User: The target is a bacterial transcription regulator, a PadR N-terminal domain-containing protein.

Target sequence: MFEGSKLANKYKIKKCECPSGKMIRFVEPCLLFFLSQGNSYGYELMTRLNNFGFQKTKPDPAMVYRTLRYLEKDKFVESNWDTNGTGPAKRNYSLTDKGFGLLHSWAEGIELRKQVLEKFLKEYKQHFKKNR

Starting nanobody, numbered sequentially along the chain: QVKLEESGGGLVQAGGSLRLSCAASERIEGAYVMAWFRQAPGAEREFVAVIGRLLKLSYYADSVKGRFTISRDNAKVTVYLQMNNLKREDTAVYFCAVIKFDLGDDGYTVTFYWGQGTQVTVSS

Modelled complex:
């Protein structure tokens, strides 16, 4: 019975340890987004990330698979082995319902950050335009 | 601690309508979405609908598209689910959720706040 025992689930997800130090490449939200469009194998997700065009630097494969592992541990993503082909078994990833919620909350967070950056540029331009 | 209170559940005949409401106990700052999930007996909790605070976009599970409408009160942390043309398969406990996203420079935190649930029963 689901009553009164737990009213909040908190997930703290640390940034990838990439050298650039930004929330950068947006690996996690992109993976969630790609999986919202259909189940996918790891190599397909890598290809889509490389084509997304955030930066000239391609995402580190180890970082991508580590991100998928973290998402699966917290049940935002599921996976299973697909053995239907003639080649080696492949790990097929799918977005869970909880993961779908996470994706949309990510989009809200990105929008909020975007608004802050836009406010800065608007005020910057106003200030220096005034002193011309 | 944010608490969520659902209301509006009940017994309804197939083809009928219900309107669910959910209110947060306090204001929530920043980025979050409000959502409805449901859980039928013996099943896993499943997504129903979500609405964003800032993007003002709504998304629905395929099973409810065209029949359910999610909306929110702009002045409060309150979400509604208008359920029309109800079917027996819509019978479930409906849970309100707030999914709060806190984005930092070095990482992020996401918190799922859940309501206690409100029963919706659709009879033939």
């Amino acid at each position: 019975m689901f009553e009164g025992s737990k009213l909040a689930n908190k997930y703290k997800i640390k940034k990838c340890e990439c050298p650039s130090g930004k929330m950068i490449r947006f690996v996690e939200p992109c993976l969630l987004f790609f999986l919202s469009q259909g189940n996918s194998y790891g190599y397909e997700l890598m290809t889509r990330l490389n084509n997304f065009g955030f930066q000239k630097t391609k995402p580190d494969p180890a970082m991508v698979y580590r991100t998928l592992r973290y998402l699966e541990k917290d049940k935002f993503v599921e996976s299973n082995w697909d053995t239907n082909g003639t080649g080696p078994a492949k790990r097929n990833y799918s977005l869970t319902d909880k993961g779908f919620g996470l994706l949309h909350s990510w989009a809200e967070g990105i929008e909020l950050r975007k608004q802050v950056l836009e406010k800065f540029l608007k005020e910057y331009k106003q200030h220096f335009k005034k002193n011309r | 601690q944010v608490k969520l209170e659902e209301s509006g559940g009940g017994l309804v005949q197939a083809g009928g309508s219900l309107r669910l409401s959910c209110a947060a106990s306090e204001r929530i700052e920043g980025a979050y979405v409000m959502a409805w999930f449901r859980q039928a007996p013996g099943a896993e909790r499943e997504f129903v609908a979500v609405i964003g605070r800032l993007l003002k976009l709504s998304y629905y599970a395929d099973s409810v598209k065209g029949r359910f409408t999610i909306s929110r009160d702009n002045a409060k942390v309150t979400v509604y689910l208008q359920m029309n043309n109800l079917k027996r398969e819509d019978t479930a406990v409906y849970f309100c959720a707030v999914i709060k996203f806190d984005l930092g420079d070095d990482g992020y935190t996401v918190t799922f706040y859940w309501g206690q649930g409100t029963q919706v029963t659709v009879s033939s």

Reply: Every structure and binding outcome here comes from computation rather than experiment.

User: Does V33T push the nanobody's affinity up or down?

Reply: Down, by prediction, so the starting design remains the current lead. V33 in CDR1 rests against the target's H104 and E108, and threonine keeps those contacts. Since the shapes are similar, the cost may come from partly burying a hydroxyl without a good hydrogen-bond partner.

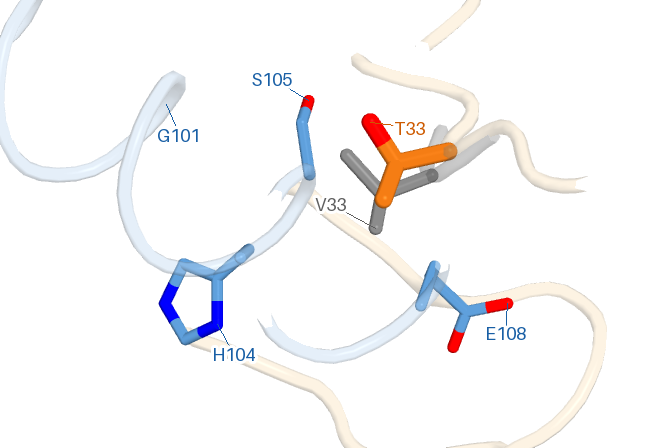
V33T is shown with the old side chain gray, the new one orange, and target residues G101, H104, S105 and E108 blue. The close-ups each come from a single predicted structure, whose polar contacts are dashed; the text follows the consensus of the predictions, so the two can differ.

User: Does binding get worse or better with the Y32I variant?

Reply: Worse, the prediction says. Either side chain at this CDR1 position only grazes the target's E108, but the binder's I99 loses its contact with target S105. That suggests an indirect effect, with tyrosine perhaps helping to position the neighbouring loops.

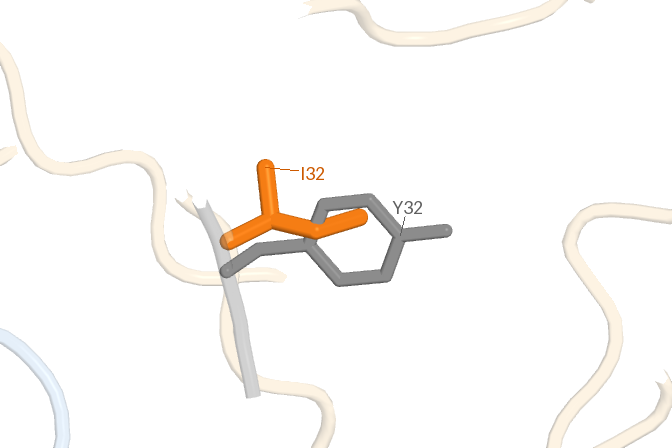
Y32I is shown with no target residue near enough to draw.

User: Is F112L likely to make the binder stickier?

Reply: No, it is predicted to be less sticky. F112 in CDR3 nestles among the target's Y11, F76 and K98 and pairs its backbone with N9, whereas leucine merely brushes target A8. The binder's W114 also loses its hydrogen bonds to target L7 and N9, and its F37 leaves target D97. The aromatic ring seems to anchor this stretch.

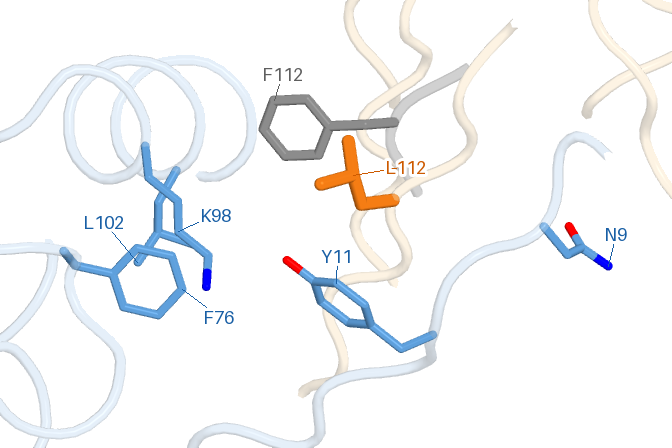
F112L appears with target residues N9, Y11, F76, K98 and L102.

User: How does V50T stack up against the current lead?

Reply: Roughly level in predicted binding, so it is not kept. Valine and threonine both lie against the target's H104 from this CDR2 position. A hydroxyl may be tolerable beside that polar ring, but it adds no new interaction.

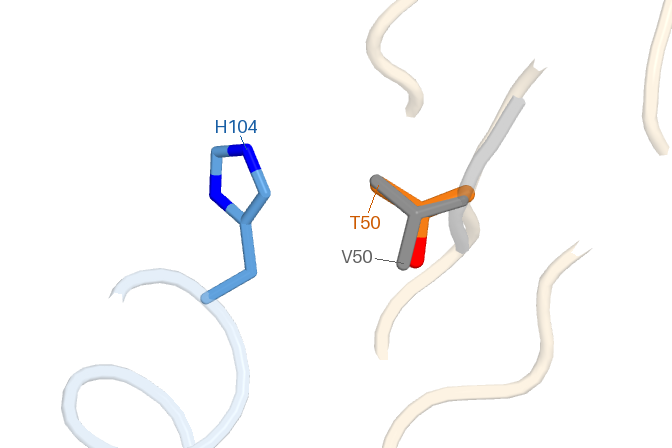
V50T sits beside target residue H104.

User: Is the L55I variant a stronger binder than the current lead, or a weaker one?

Reply: Neither; it is modelled as equivalent, and L55 stays. Both isomers in CDR2 touch the target's A107 and E111 and hydrogen-bond to its E108 through their backbone. Where the side chain branches seems to matter little.

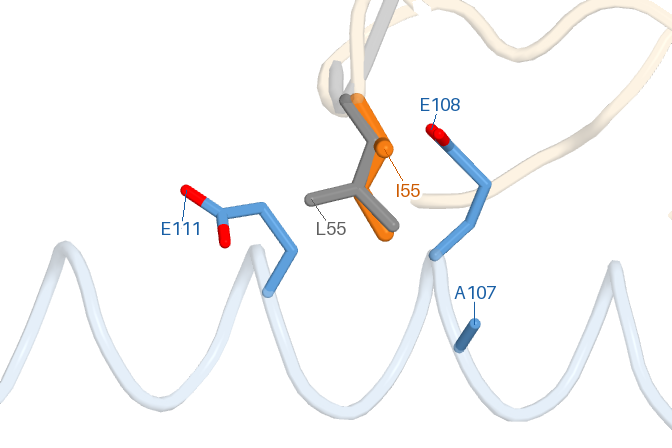
L55I is drawn with target residues A107, E108 and E111.

User: Could L55P give the binder a tighter hold?

Reply: No, the predicted hold is far looser. The binder can no longer be placed reliably on the target, so there are no new contacts to read. Proline lacks an amide hydrogen and restricts the backbone, so it plausibly breaks the bond to target E108 and distorts CDR2.

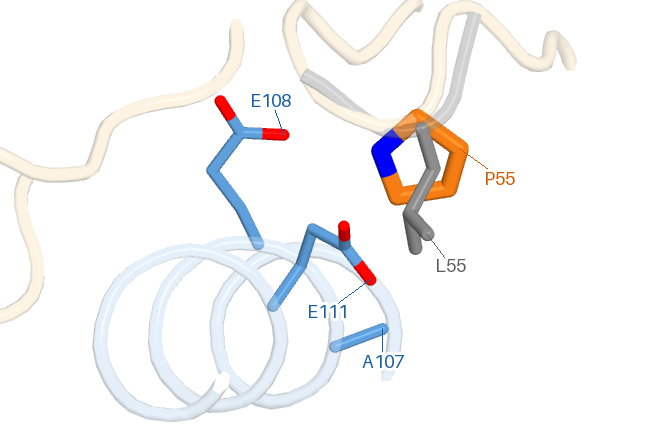
L55P is shown near target residues A107, E108 and E111.

User: Which way does F101L move affinity, up or down?

Reply: Up, by prediction, and this variant becomes the current lead. Phenylalanine at this CDR3 position contacts S105, W106 and G109 on a target helix. Leucine keeps S105 and W106 but gives up G109, while the binder's A31 loses touch with target L112. Those losses do not explain the gain, though a smaller nonpolar side chain may fit the helix more comfortably.

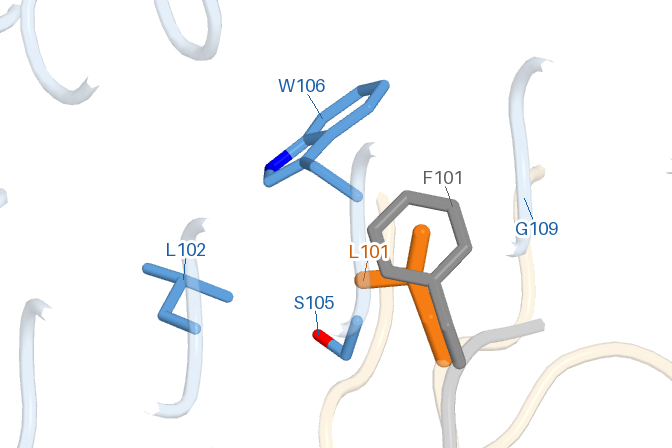
F101L appears among target residues L102, S105, W106 and G109.

User: Is binding better or worse with D105A?

Reply: Most likely neither, going by the prediction, so the mutation is dropped. The CDR3 aspartate only skims the target's R25, and alanine only skims its K15. This side chain appears to contribute little, despite the positive charges nearby.

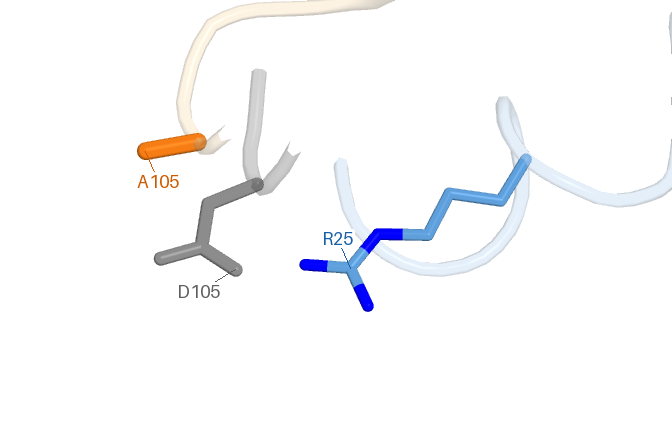
D105A is drawn with target residue R25.

User: Would V33L make the nanobody stickier?

Reply: No, it is expected to be less sticky. Leucine meets the target's H104, S105 and E108, just as valine does in the current lead. Elsewhere, the binder's F37 trades target D97 for M1, its F47 loses a backbone hydrogen bond to D97, and its A31 regains target L112. The extra bulk may shift how the nanobody sits.

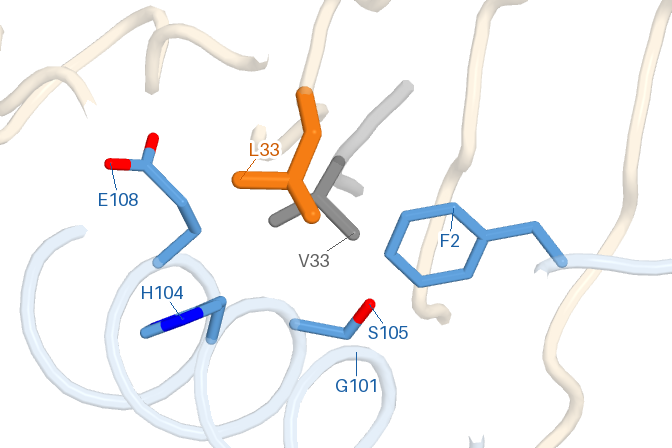
V33L is shown with target residues F2, G101, H104, S105 and E108.

User: Where does F112T stand against the current lead?

Reply: Far behind it in predicted binding. Threonine makes no lasting contact, giving up the target's Y11, F76 and K98 and the backbone pairing with N9. The binder's Y113 leaves target A8, and its W114 again loses the bonds to target L7 and N9. A small polar residue apparently replaces the ring even less well than leucine.

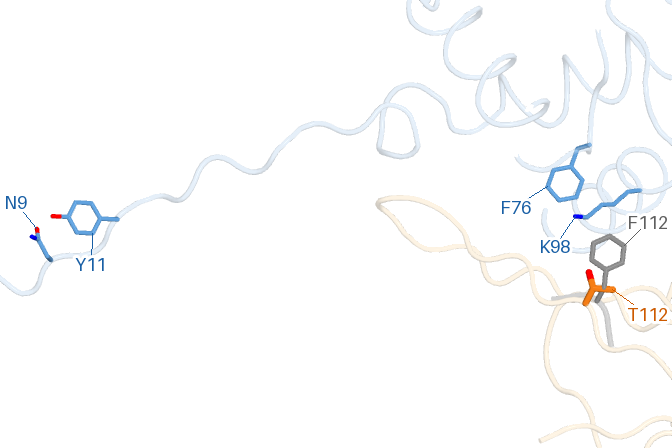
F112T appears with target residues N9, Y11, F76 and K98.

User: Which describes the L101Y variant, a stronger binder or a weaker one?

Reply: A far weaker one, as modelled, so L101 stays. Tyrosine keeps the target's W106 and reaches G109 but loses S105. Along CDR3, the binder's L103, G104 and V110 lose contacts with target W106, R25 and Y11, respectively. As phenylalanine also trails leucine, a ring may crowd this site, with the hydroxyl adding strain.

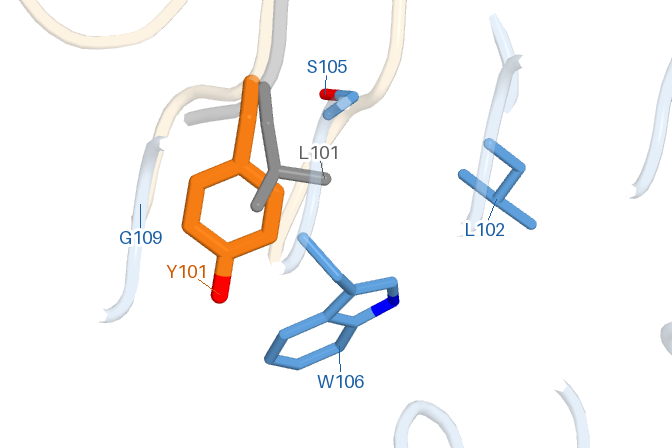
L101Y is drawn among target residues L102, S105, W106 and G109.

User: Might D106W tighten the hold on the target?

Reply: No, the computed hold stays similar, and the lead is unchanged. This CDR3 residue pairs its backbone with that of the target's K15. Tryptophan preserves the pairing and also leans on target E17, without evident benefit.

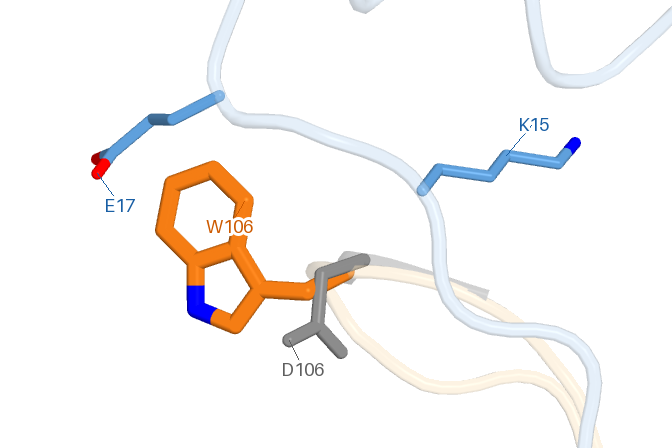
D106W sits near target residues K15 and E17.

User: Does D106Y send affinity up or down?

Reply: Neither direction, the prediction suggests, so it is set aside. Like tryptophan, tyrosine retains the backbone bond to target K15 and adds contact with E17. An aromatic ring probably gains little against such a charged, flexible neighbour.

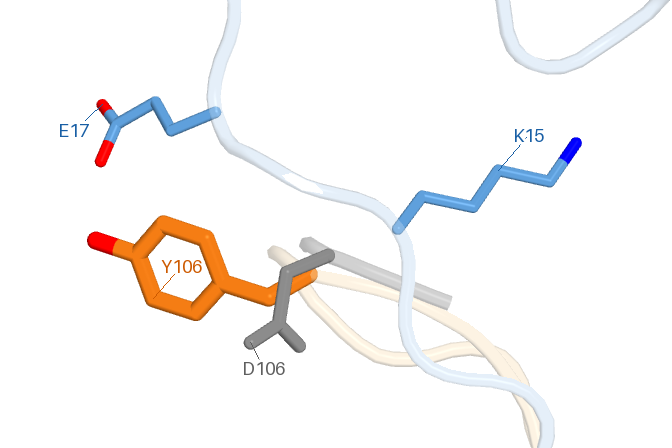
D106Y is shown beside target residues K15 and E17.

User: Does I99H make binding worse or better?

Reply: Far worse, by prediction, so I99 stays. This CDR3 isoleucine fits against the small G101 and S105 on a target helix. Histidine gives up that fit and makes only a backbone hydrogen bond to S105. The binder's A31 regains target L112, but its L54 no longer rests on target E108, and its D106 loses the pairing with target K15. A rigid, polar ring seems to fit poorly here, unsettling contacts well beyond its own.

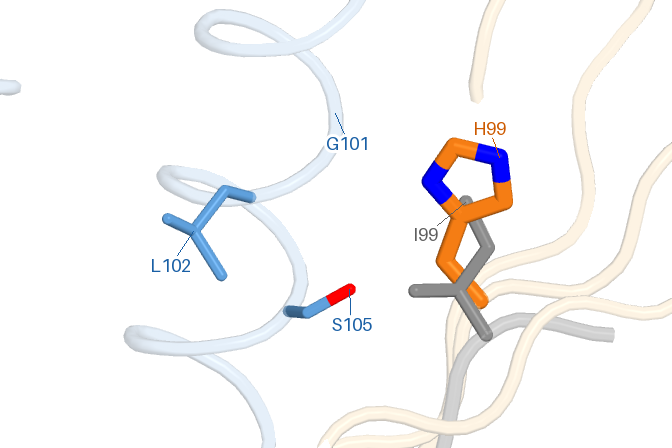
I99H is shown with target residues G101, L102 and S105.

User: Is the G52K variant likely to be stickier?

Reply: No, it is predicted to bind about as well, and G52 remains. Glycine in CDR2 hardly reaches the target's E108. Lysine lies along E108 and hydrogen-bonds to target H104, while the binder's E44 picks up target M1. The cost of immobilizing a long, charged side chain and stripping its water may cancel these gains.

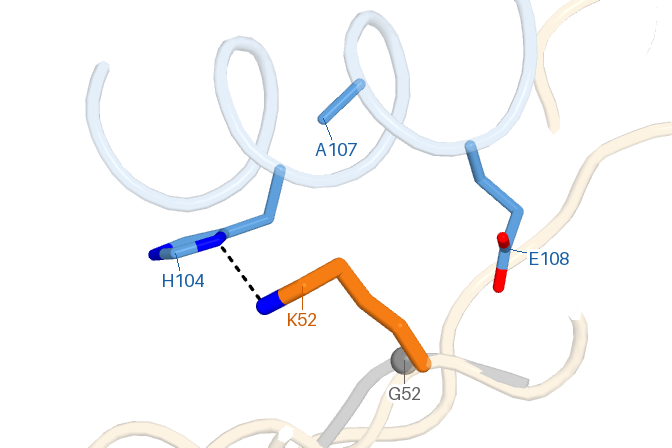
G52K appears with target residues H104, A107 and E108.

User: How does D106E compare with the current lead?

Reply: About level in predicted binding, so it is not carried forward. Glutamate keeps the backbone bond to target K15, and the binder's Q116 newly touches target L7. With acidic and aromatic residues faring alike, position 106 seems to work through its main chain.

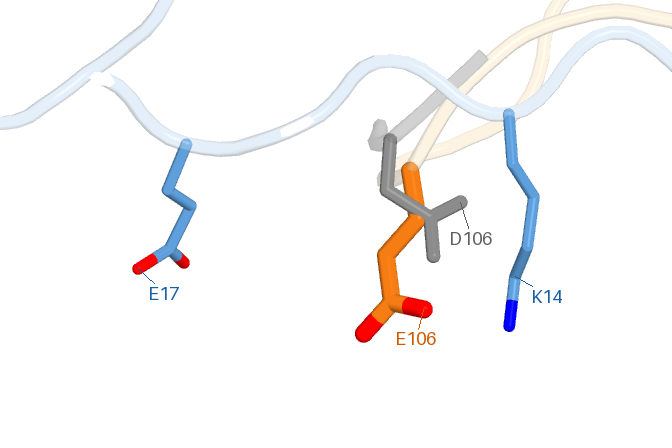
D106E is drawn with target residues K14 and E17.

User: Is the Y108R variant a stronger binder than the current lead, or a weaker one?

Reply: A stronger one, by prediction, and it becomes the lead. Tyrosine at this CDR3 position contacts the target's I13, E28, L102 and W106, hydrogen-bonding to E28 and pairing its backbone with I13. Arginine keeps the I13 interactions, forms a salt bridge with E28 and adds a hydrogen bond to the backbone of target Y11. These polar gains plausibly outweigh the lost contacts with L102 and W106, and that between the binder's T109 and target K10.

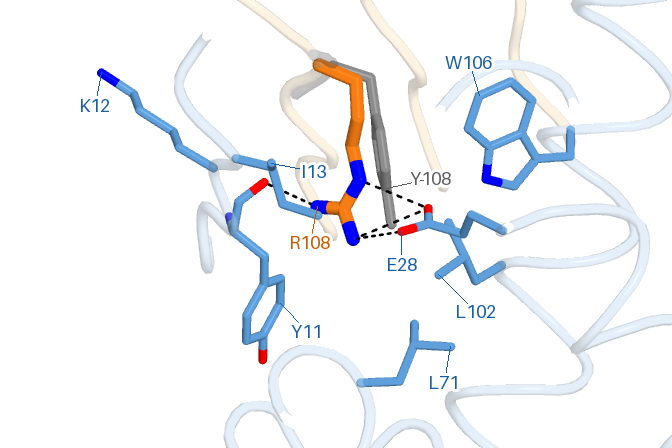
Y108R is shown with target residues Y11, K12, I13, E28, L71, L102 and W106.

User: Which design is best overall?

Reply: The one carrying F101L and Y108R. It is predicted to bind far better than the starting nanobody, with a confidently modelled interface.

Final sequence: QVKLEESGGGLVQAGGSLRLSCAASERIEGAYVMAWFRQAPGAEREFVAVIGRLLKLSYYADSVKGRFTISRDNAKVTVYLQMNNLKREDTAVYFCAVIKLDLGDDGRTVTFYWGQGTQVTVSS

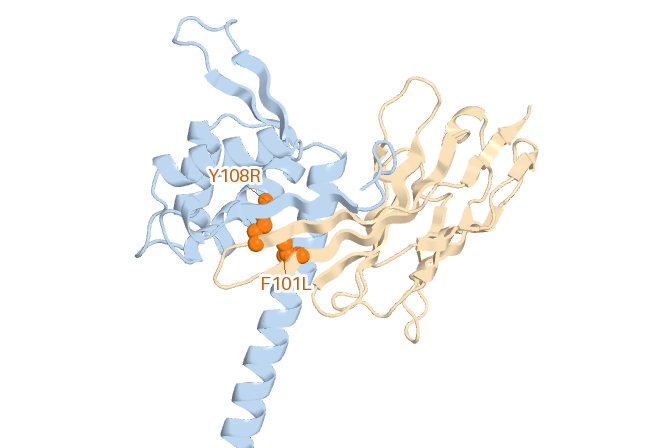
The whole final complex is shown with the target pale blue, the binder pale orange, and the side chains changed by F101L and Y108R as orange spheres.

User: What does this target want from a binder?

Reply: The predictions favor an extended stretch that pairs its backbone with the target's, from binder positions 106, 108, 110, 112 and 114 to target K15, I13, Y11, N9 and L7. Along it, they favor phenylalanine at 112, set among target Y11, F76 and K98, and arginine at 108 to meet the charge of target E28.

Against the target helix bearing H104, S105 and W106, they prefer aliphatic side chains of well-matched size: valine at binder position 33, isoleucine at 99 and leucine at 101. They also favor keeping the binder's Y32, and a CDR2 backbone free to hydrogen-bond to target E108.

The changes they disfavor in the binder are proline at 55, histidine at 99, an aromatic ring at 101, and leucine or threonine at either 33 or 112. Positions 50, 52, 105 and 106 tolerate the mutations tried, as 55 does isoleucine, but with no predicted gain.